# Designing a nanobody against the DUF1858 domain-containing protein from Actinomycetes

Target, the DUF1858 domain-containing protein: MSADGPPWPPVRGSTTITELIRRHPDGSATRLLSAIGVGCVYCGGAPREPITLAARRHGRDPGAFLRVCQALDDGWPSDELIAAARAKKPKEG

Starting nanobody, with both chains numbered sequentially: QVQLVESGGGLVQAGGSLRLSCAASGFTSSIRLMYWYRQAPGKEREWVAAIDTEDDYTEYADSVKGRFTISRDNAKNTVYLQMNSLKPEDTAVYYCYVPKRGHYWGQGTQVTVSA

Predicted starting complex, target first:
Amino acid sequence: MSADGPPWPPVRGSTTITELIRRHPDGSATRLLSAIGVGCVYCGGAPREPITLAARRHGRDPGAFLRVCQALDDGWPSDELIAAARAKKPKEG
Amino acid sequence: QVQLVESGGGLVQAGGSLRLSCAASGFTSSIRLMYWYRQAPGKEREWVAAIDTEDDYTEYADSVKGRFTISRDNAKNTVYLQMNSLKPEDTAVYYCYVPKRGHYWGQGTQVTVSA
């Protein structure tokens, strides 16, 4: 099924959680957020934050969040992408 | 007692500038993430800018990019929003927000930009 909403710009660091959810009206963005361990803590009108700051808030790699959210445009992301987004960001030496 | 206090709002002519401050107190550890949101009458609250004070990473909403700058004071848990080239559509109550352990919001400061 093709998306029926307006054309979306590419997912980028400033893409908000709200925009990601609207981008995927079939509910897959919400399922993805749950799968990467950040659930619907913002359900019910919680503040809309960019995905890069959501990653930082949860101690995750912002690049991994960006990649898994970008992949969702093409279908359910691979287990490898999801695992990378769930992993706590190691402190680089 | 956690407190966020915004200041610096006011009335300004289009094309003018304002600098907002958000002073955080009562947190048990250093503030890392601080966000600015704004809400115009009859509209949904929208994210404006964010800073991660750990490495000074910043992000901006497209509508303010190039005009607004978020920064911080290393000596205090204070974050600033420098707003330049203000437009009437920037009129809103501006809130600072800290996402620690729930949702800490300031009281808001009114910014009004006249034509």

Every structure and every binding outcome described here was computed, not measured.

## 1. L33P with Y97R

The first candidate carried two swaps. L33, in the binder's CDR1, packed its greasy side chain against R56 and R57 of the target. Y97, in CDR3, had no steady partner on the target. The pair scored below the parent sequence in predicted binding, so the parent was kept. The model gave no reliable placement for either new residue, so their contacts cannot be read. One possible reason is that proline, smaller than leucine, covers the two arginines less well.

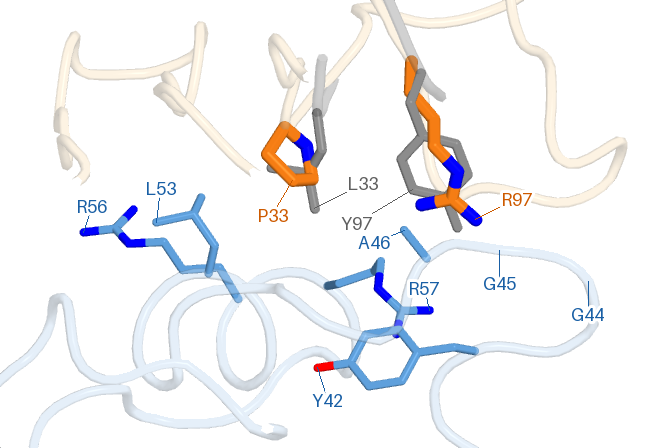
Close-up of L33P and Y97R near target residues A46, L53, R56 and R57, with the old side chains gray, the new ones orange and the target's residues blue. Only one of the repeated predictions is pictured each time, with dashes for its possible hydrogen bonds; a bond that most other predictions lack is treated as absent in the text.

## 2. D52P with Y97V

D52, in CDR2, packed against the target's R56 and formed a salt bridge with it. Here it became proline, while the unpartnered Y97 in CDR3 became valine. This candidate was a far poorer predicted binder, and neither swap was carried forward. No dependable pose came with it. Proline has no charge, so the likely cost is the salt bridge to R56, though the valine changed at the same time and its share is unknown.

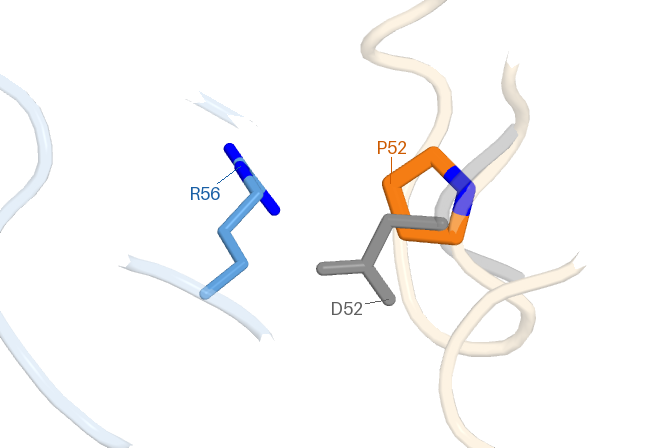
Close-up of D52P beside target residue R56, with the variant laid onto the earlier design's pose.

## 3. L33V with Y57W

L33 again covered R56 and R57. Y57, in CDR2, hydrogen-bonded to the target's T52 and packed on T52, L53 and R56. The candidate made the first side chain smaller and the second larger. It scored far below the parent sequence, which stayed in place. The new contacts could not be modelled with confidence. Both swaps kept some hydrophobic character, so a change of size at two contact points is the likelier trouble, but the pair cannot be separated.

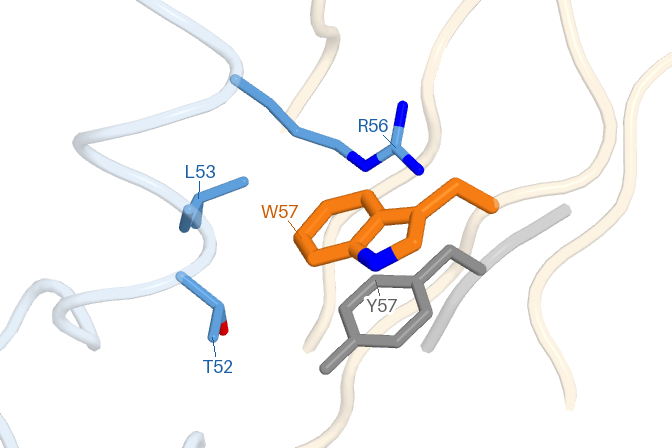
Close-up of Y57W with target residues T52, L53 and R56.

## 4. Y57I with Y97F

This candidate replaced the same CDR2 tyrosine, with its contacts to T52, L53 and R56, by isoleucine. In CDR3, Y97, still without a steady contact, became phenylalanine. The predicted binding was again far poorer, and the parent sequence did not change. The variant's pose was too uncertain to interpret. Isoleucine is hydrophobic but has no aromatic ring, which may leave L53 and R56 less well covered.

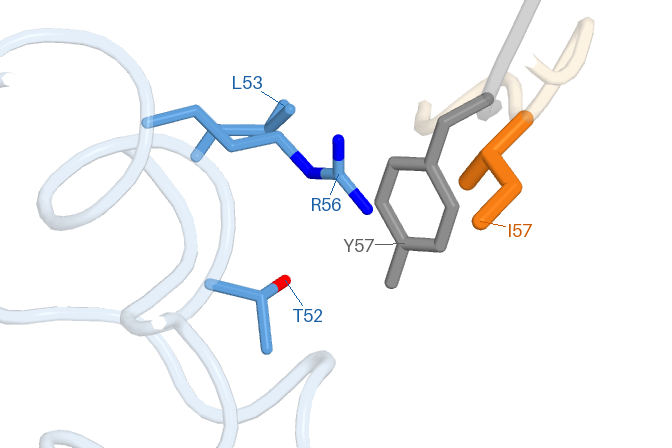
Close-up of Y57I with target residues T52, L53 and R56.

## 5. S30P with Y97R

Neither old residue had a steady contact with the target: S30 sits in CDR1 and Y97 in CDR3. The candidate was a better predicted binder than the parent sequence, and both swaps were carried forward. P30 still made no steady contact, while R97 lightly brushed the target's P47. Elsewhere, the binder's framework residue K65 no longer sat close to the target's R12, which removed a pairing of like charges. That relief may have helped, but the contacts are too slight to explain the gain firmly or to say which swap earned it.

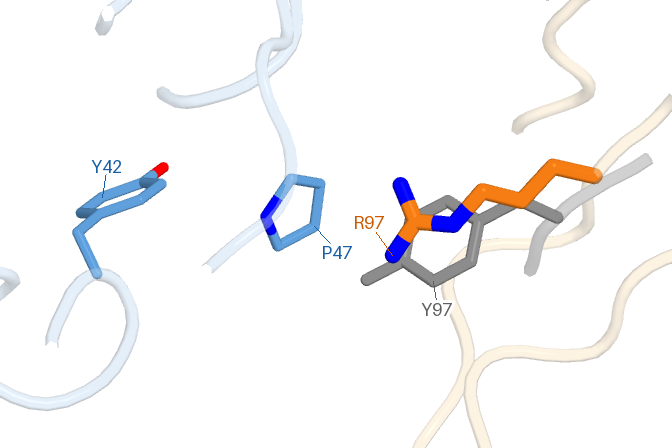
Close-up of Y97R near target residues Y42 and P47.

## 6. Y35F with E59R

In the new parent, Y35 of CDR1 hydrogen-bonded to the target's E49 and packed on E49 and L53. E59, in CDR2, packed on G13, S14 and L53. Phenylalanine removed the hydroxyl from the first, and arginine reversed the charge of the second. The candidate scored far below the parent, which was retained. No firm pose was available. With the target's R12 in the same region, a positive charge at 59 is a plausible source of repulsion, but the loss at Y35 may also have contributed.

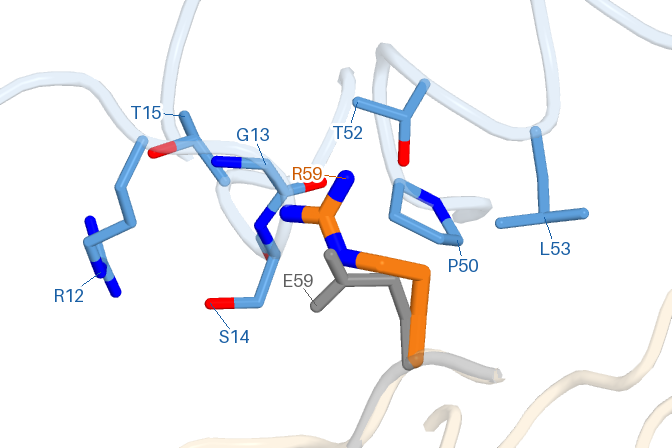
Close-up of E59R near target residues R12, G13, S14 and L53, with the variant laid onto the earlier design's pose.

## 7. Y35Q with A50V

Y35 held the same contacts with E49 and L53, and A50, in CDR2, packed its small side chain against L53. Glutamine took the first position and valine the second. The result was a far poorer predicted binder, and the parent sequence stood. The placement of both residues was unreliable. Glutamine is polar and lacks a ring, so it probably suits L53 less well, while valine may be too bulky where alanine fitted. The candidate does not show which mattered more.

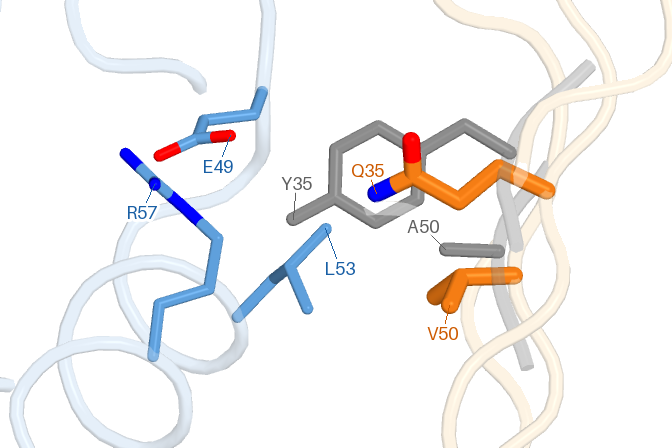
Close-up of Y35Q and A50V with target residues E49, L53 and R57.

## 8. Y35F with R97Y

This candidate paired the hydroxyl-removing swap at Y35 with a return to tyrosine at 97, where the parent's arginine only grazed P47. It scored below the parent sequence, by a plain rather than a large margin, and was set aside. This time the pose could be read. F35 still packed on L53 but had lost both the hydrogen bond to E49 and the packing against it, while Y97 packed on the target's A46. The lost polar contact with E49 is the likely cost, since phenylalanine cannot replace it.

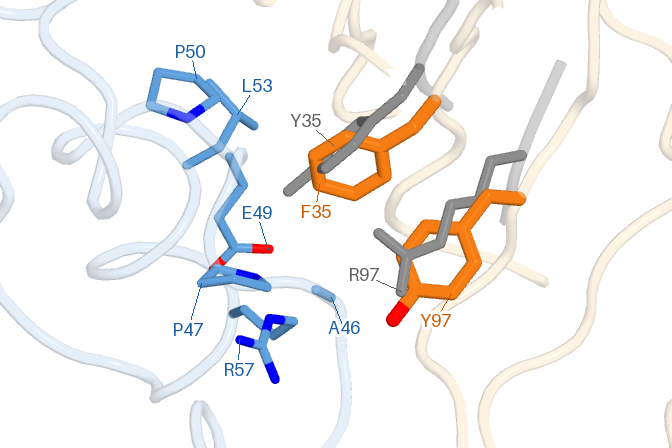
Close-up of Y35F and R97Y with target residues A46, P47, E49 and L53.

## 9. Y57F with R97Y

Here the hydroxyl came off the CDR2 tyrosine, which bonded to T52 and packed on T52, L53 and R56. R97, with its light touch on P47, again became tyrosine. The candidate came out level with the parent sequence in predicted binding, so the parent was kept. F57 preserved all the packing and lost only the hydrogen bond, and Y97 packed on P47. The aromatic ring may therefore matter more at 57 than the hydroxyl, unless the new contact at P47 made up for a loss.

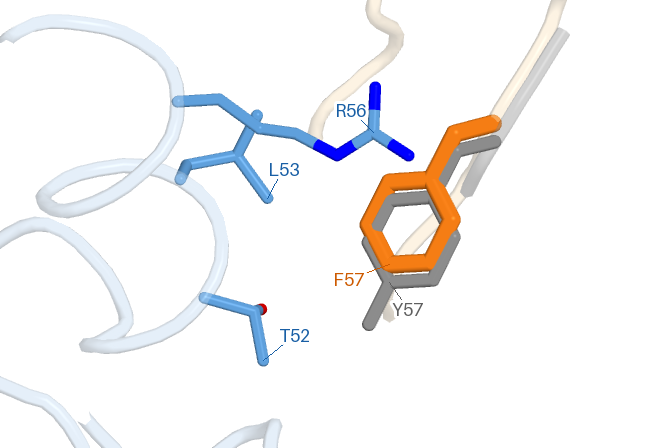
Close-up of Y57F with target residues T52, L53 and R56.

## 10. L33I with Y57R

L33, which in this parent packed on R57 alone, became isoleucine, a residue of much the same size and greasiness. Y57, with its contacts to T52, L53 and R56, became arginine. The candidate was a far poorer predicted binder, and the parent sequence was unchanged. Its contacts could not be established. A positive charge placed beside R56 would be expected to repel, and the aromatic ring was gone as well. The isoleucine looks the milder change, but it was not tested alone.

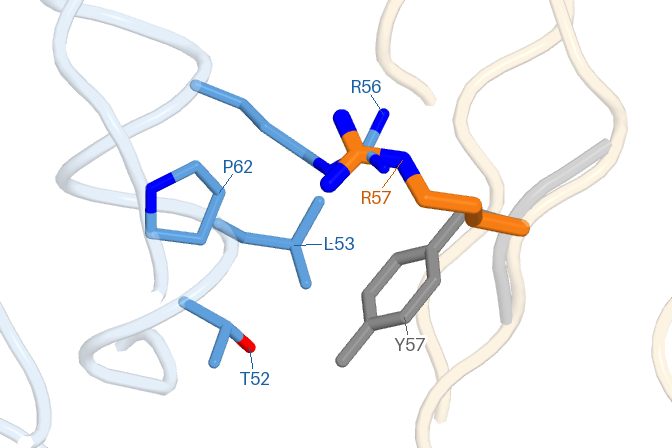
Close-up of Y57R near target residues T52, L53, R56 and P62, with the variant laid onto the earlier design's pose.

## 11. L33A with A50S

Both swaps touched the binder's hydrophobic contacts: L33 on R57 and A50 on L53. Alanine cut the first side chain short, and serine added a hydroxyl to the second. The candidate scored far below the parent sequence and was not adopted. The model did not settle on a credible pose. Less greasy surface over R57 and a polar group against L53 would both be expected to weaken the fit, and nothing here tells them apart.

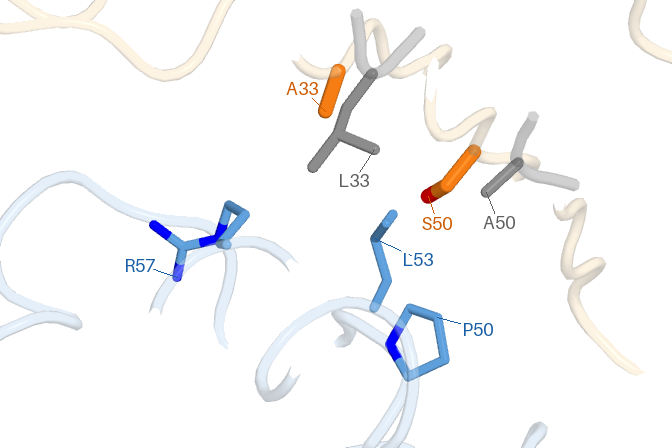
Close-up of L33A and A50S with target residues P50, L53 and R57.

## 12. L33Q with D55K

L33 packed on R57, and D55, in CDR2, formed a salt bridge with R56. The candidate put a polar glutamine at the first position and a positively charged lysine at the second. Its predicted binding was far poorer, leaving the parent sequence as it was. Again there was no pose to trust. Turning an attraction to R56 into a likely repulsion is the simplest explanation, though the loss of the greasy leucine may have added to it.

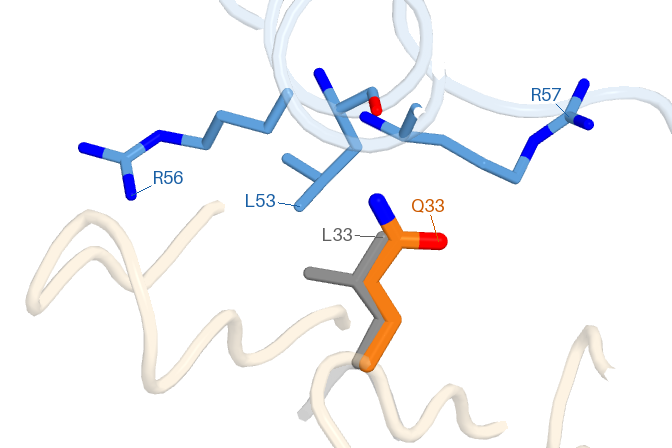
Close-up of L33Q near target residues L53, R56 and R57, with the variant laid onto the earlier design's pose.

## 13. Y35M with Y57W

Two tyrosines changed together. Y35 bonded to E49 and packed on E49 and L53; Y57 bonded to T52 and packed on T52, L53 and R56. Methionine is flexible and not aromatic, while tryptophan is aromatic but larger. The candidate was a far poorer predicted binder, and the parent remained. The new side chains had no dependable placement. Methionine cannot supply the polar contact with E49, and tryptophan may be too large for its site, but the two effects remain entangled.

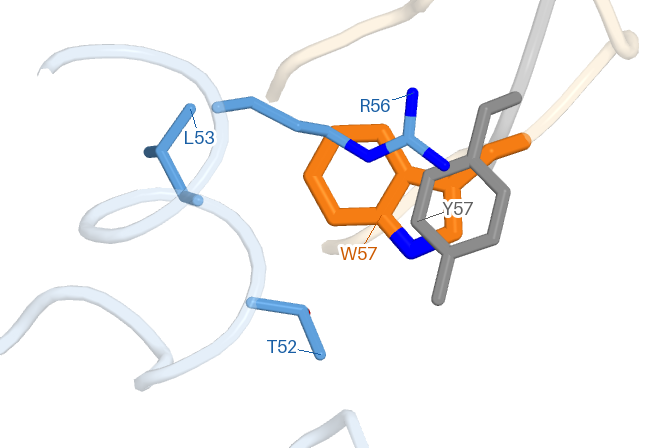
Close-up of Y57W with target residues T52, L53 and R56.

## 14. Y57E with E59S

These CDR2 neighbours both met the target: Y57 at T52, L53 and R56, and E59 at G13, S14 and L53. Glutamate replaced the tyrosine, and serine replaced the glutamate. The candidate scored far below the parent sequence, which was kept. Its modelled contacts were too unsure to use. A negative charge near R56 might seem attractive, but it evidently did not rescue this pair. The likely loss is hydrophobic cover over L53, from the missing ring and the shorter side chain at 59.

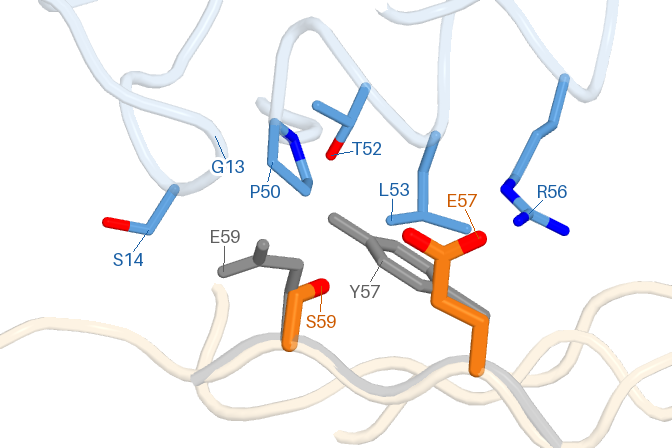
Close-up of Y57E and E59S near target residues S14, T52, L53 and R56, with the variant laid onto the earlier design's pose.

## 15. P99V with H103D

Both swaps lay in CDR3. P99 packed on the target's R57, while H103 had no steady contact. The candidate was a better predicted binder, and valine and aspartate both entered the parent sequence. V99 kept the packing on R57, and D103 still had no steady partner. Y35 no longer packed on E49, though it kept its hydrogen bond there. The contacts therefore do not explain the gain, and it cannot be assigned to either swap.

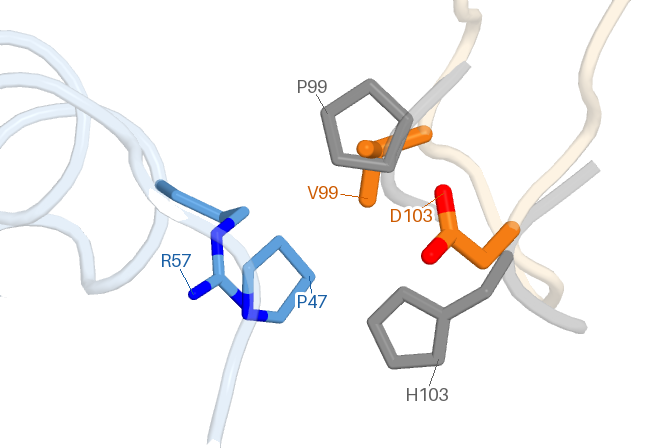
Close-up of P99V and H103D with target residues P47 and R57.

## 16. Y35D with R97Q

In the updated parent, Y35 hydrogen-bonded to E49 and packed on L53, and R97 lightly touched E49. Aspartate replaced the tyrosine, and glutamine replaced the arginine. The candidate scored far below the parent sequence and was dropped. The pose was not reliable. Aspartate brings a negative charge towards the negatively charged E49 and offers little to the greasy L53, which is a likely reason for the fall. The part played by glutamine is unknown.

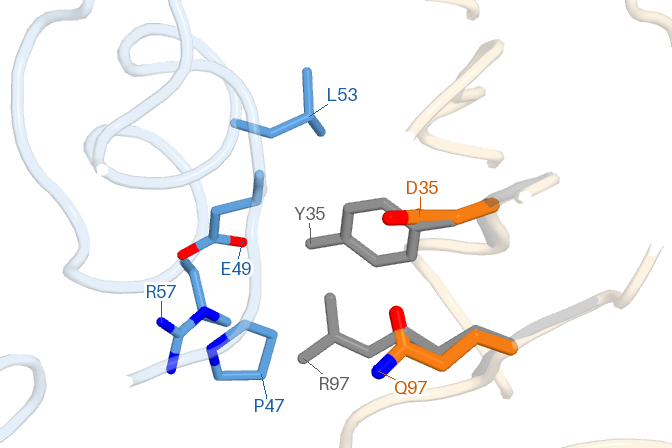
Close-up of Y35D and R97Q near target residues P47, E49, L53 and R57, with the variant laid onto the earlier design's pose.

## 17. R97K with R101G

R97 had only its light touch on E49, and R101, also in CDR3, had no steady contact. Lysine kept the positive charge at 97, while glycine removed the one at 101. The candidate scored above the parent sequence in predicted binding, and both swaps were carried forward. K97 now sat close to R57, a pairing of like charges that should not help. G101 touched nothing steadily, but D103 gained a salt bridge with R57. That new attraction is the likeliest benefit, though which swap allowed it is unclear.

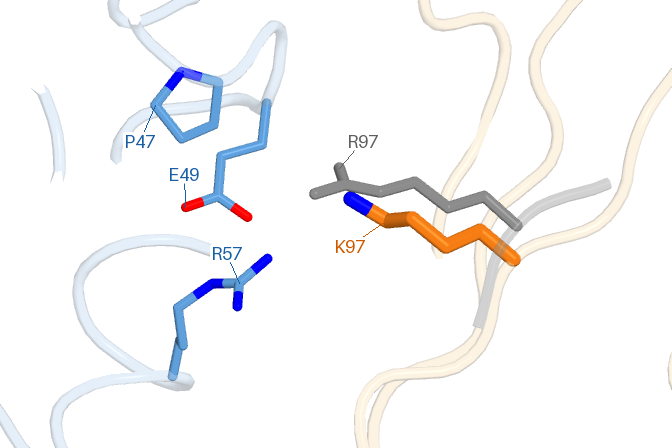
Close-up of R97K with target residues P47, E49 and R57.

## 18. A50V with D103T

A50 packed on L53, and D103 held its salt bridge with R57. Valine enlarged the first, and threonine took the charge from the second. The candidate was a far poorer predicted binder, so the parent sequence was kept. No trustworthy contacts could be read. Losing the charge attraction to R57 is one likely cost and crowding beside L53 another, with no way to divide them.

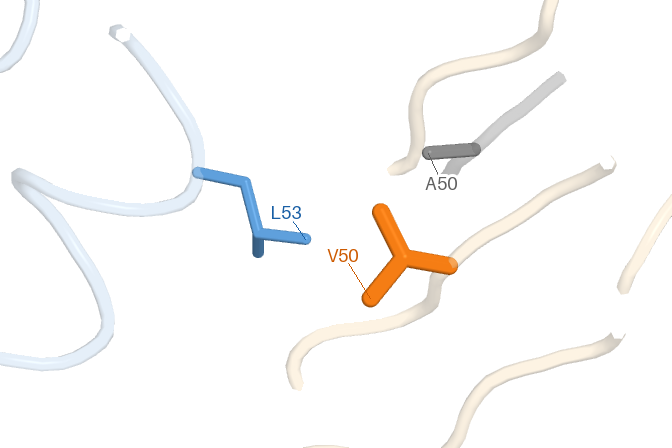
Close-up of A50V with target residue L53.

## 19. A50S with D103A

The same two positions changed again, now to serine at 50 and alanine at 103. The old contacts were those just described, with L53 and R57. This candidate, too, scored far below the parent sequence, which remained the best design. The model offered no sound pose. Alanine cannot form the salt bridge, and serine is more polar than suits L53, so either change could have hurt.

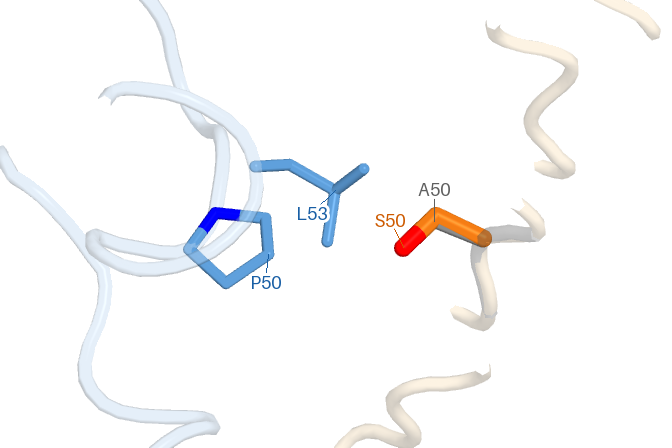
Close-up of A50S near target residues P50 and L53, with the variant laid onto the earlier design's pose.

## The resulting design

The best design carried S30P, Y97K, P99V, R101G and H103D relative to the start. It was a far better predicted binder than the starting nanobody, with moderate confidence in its modelled interface.

Final nanobody: QVQLVESGGGLVQAGGSLRLSCAASGFTSPIRLMYWYRQAPGKEREWVAAIDTEDDYTEYADSVKGRFTISRDNAKNTVYLQMNSLKPEDTAVYYCKVVKGGDYWGQGTQVTVSA

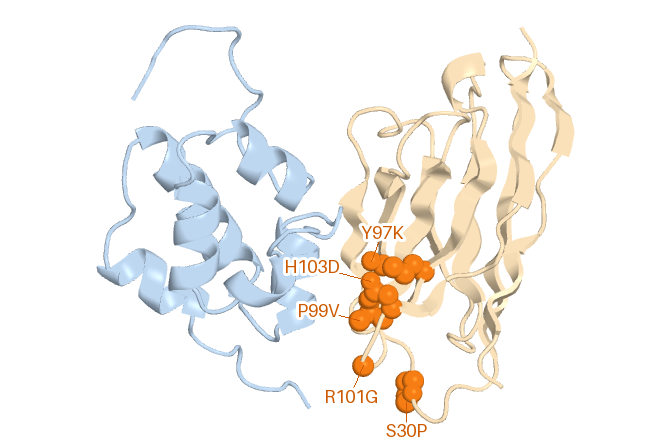
The whole final complex, with the target pale blue, the binder pale orange and the side chains that differ from the start shown as orange spheres.

## What this target wants from a binder

The predictions favor a binder that meets the target's arginines with acids and its L53 with compact, mostly hydrophobic side chains. In the final model, D52 and D55 pair with R56, D103 with R57, D62 with R12, and E44 with R48. Swaps at D52, D55 and D103 all came with large predicted losses, always alongside a second change. Keeping these acids is the safer choice, and adding positive charge near R56 or R57 is best avoided. D62 and E44 were never varied, so their value is inferred from contacts alone.

Around L53, position 57 favors tyrosine or phenylalanine. Phenylalanine held level in its pair, whereas tryptophan, isoleucine, arginine and glutamate all appeared in far poorer ones. Position 35 favors tyrosine, which serves both L53 and E49; even phenylalanine came with a loss. Position 50 favors alanine, since valine and serine each fared badly twice, though never alone. Glutamate at 59 is also worth keeping, as arginine and serine both came with large losses.

Leucine at 33 looks best for covering R56 and R57. Every replacement accompanied a poorer result, but always with a partner swap, so its own weight is uncertain. Position 99 accepted valine as well as proline, both packing on R57. Position 97 is harder to read: arginine and lysine each entered with a gain, yet tyrosine also appeared in a candidate that held level. The predicted improvements came from CDR1 and CDR3 positions with few or no steady contacts, apart from P99, which suggests leaving the CDR2 core alone and exploring around it. Testing the paired swaps singly would show which of these lessons hold.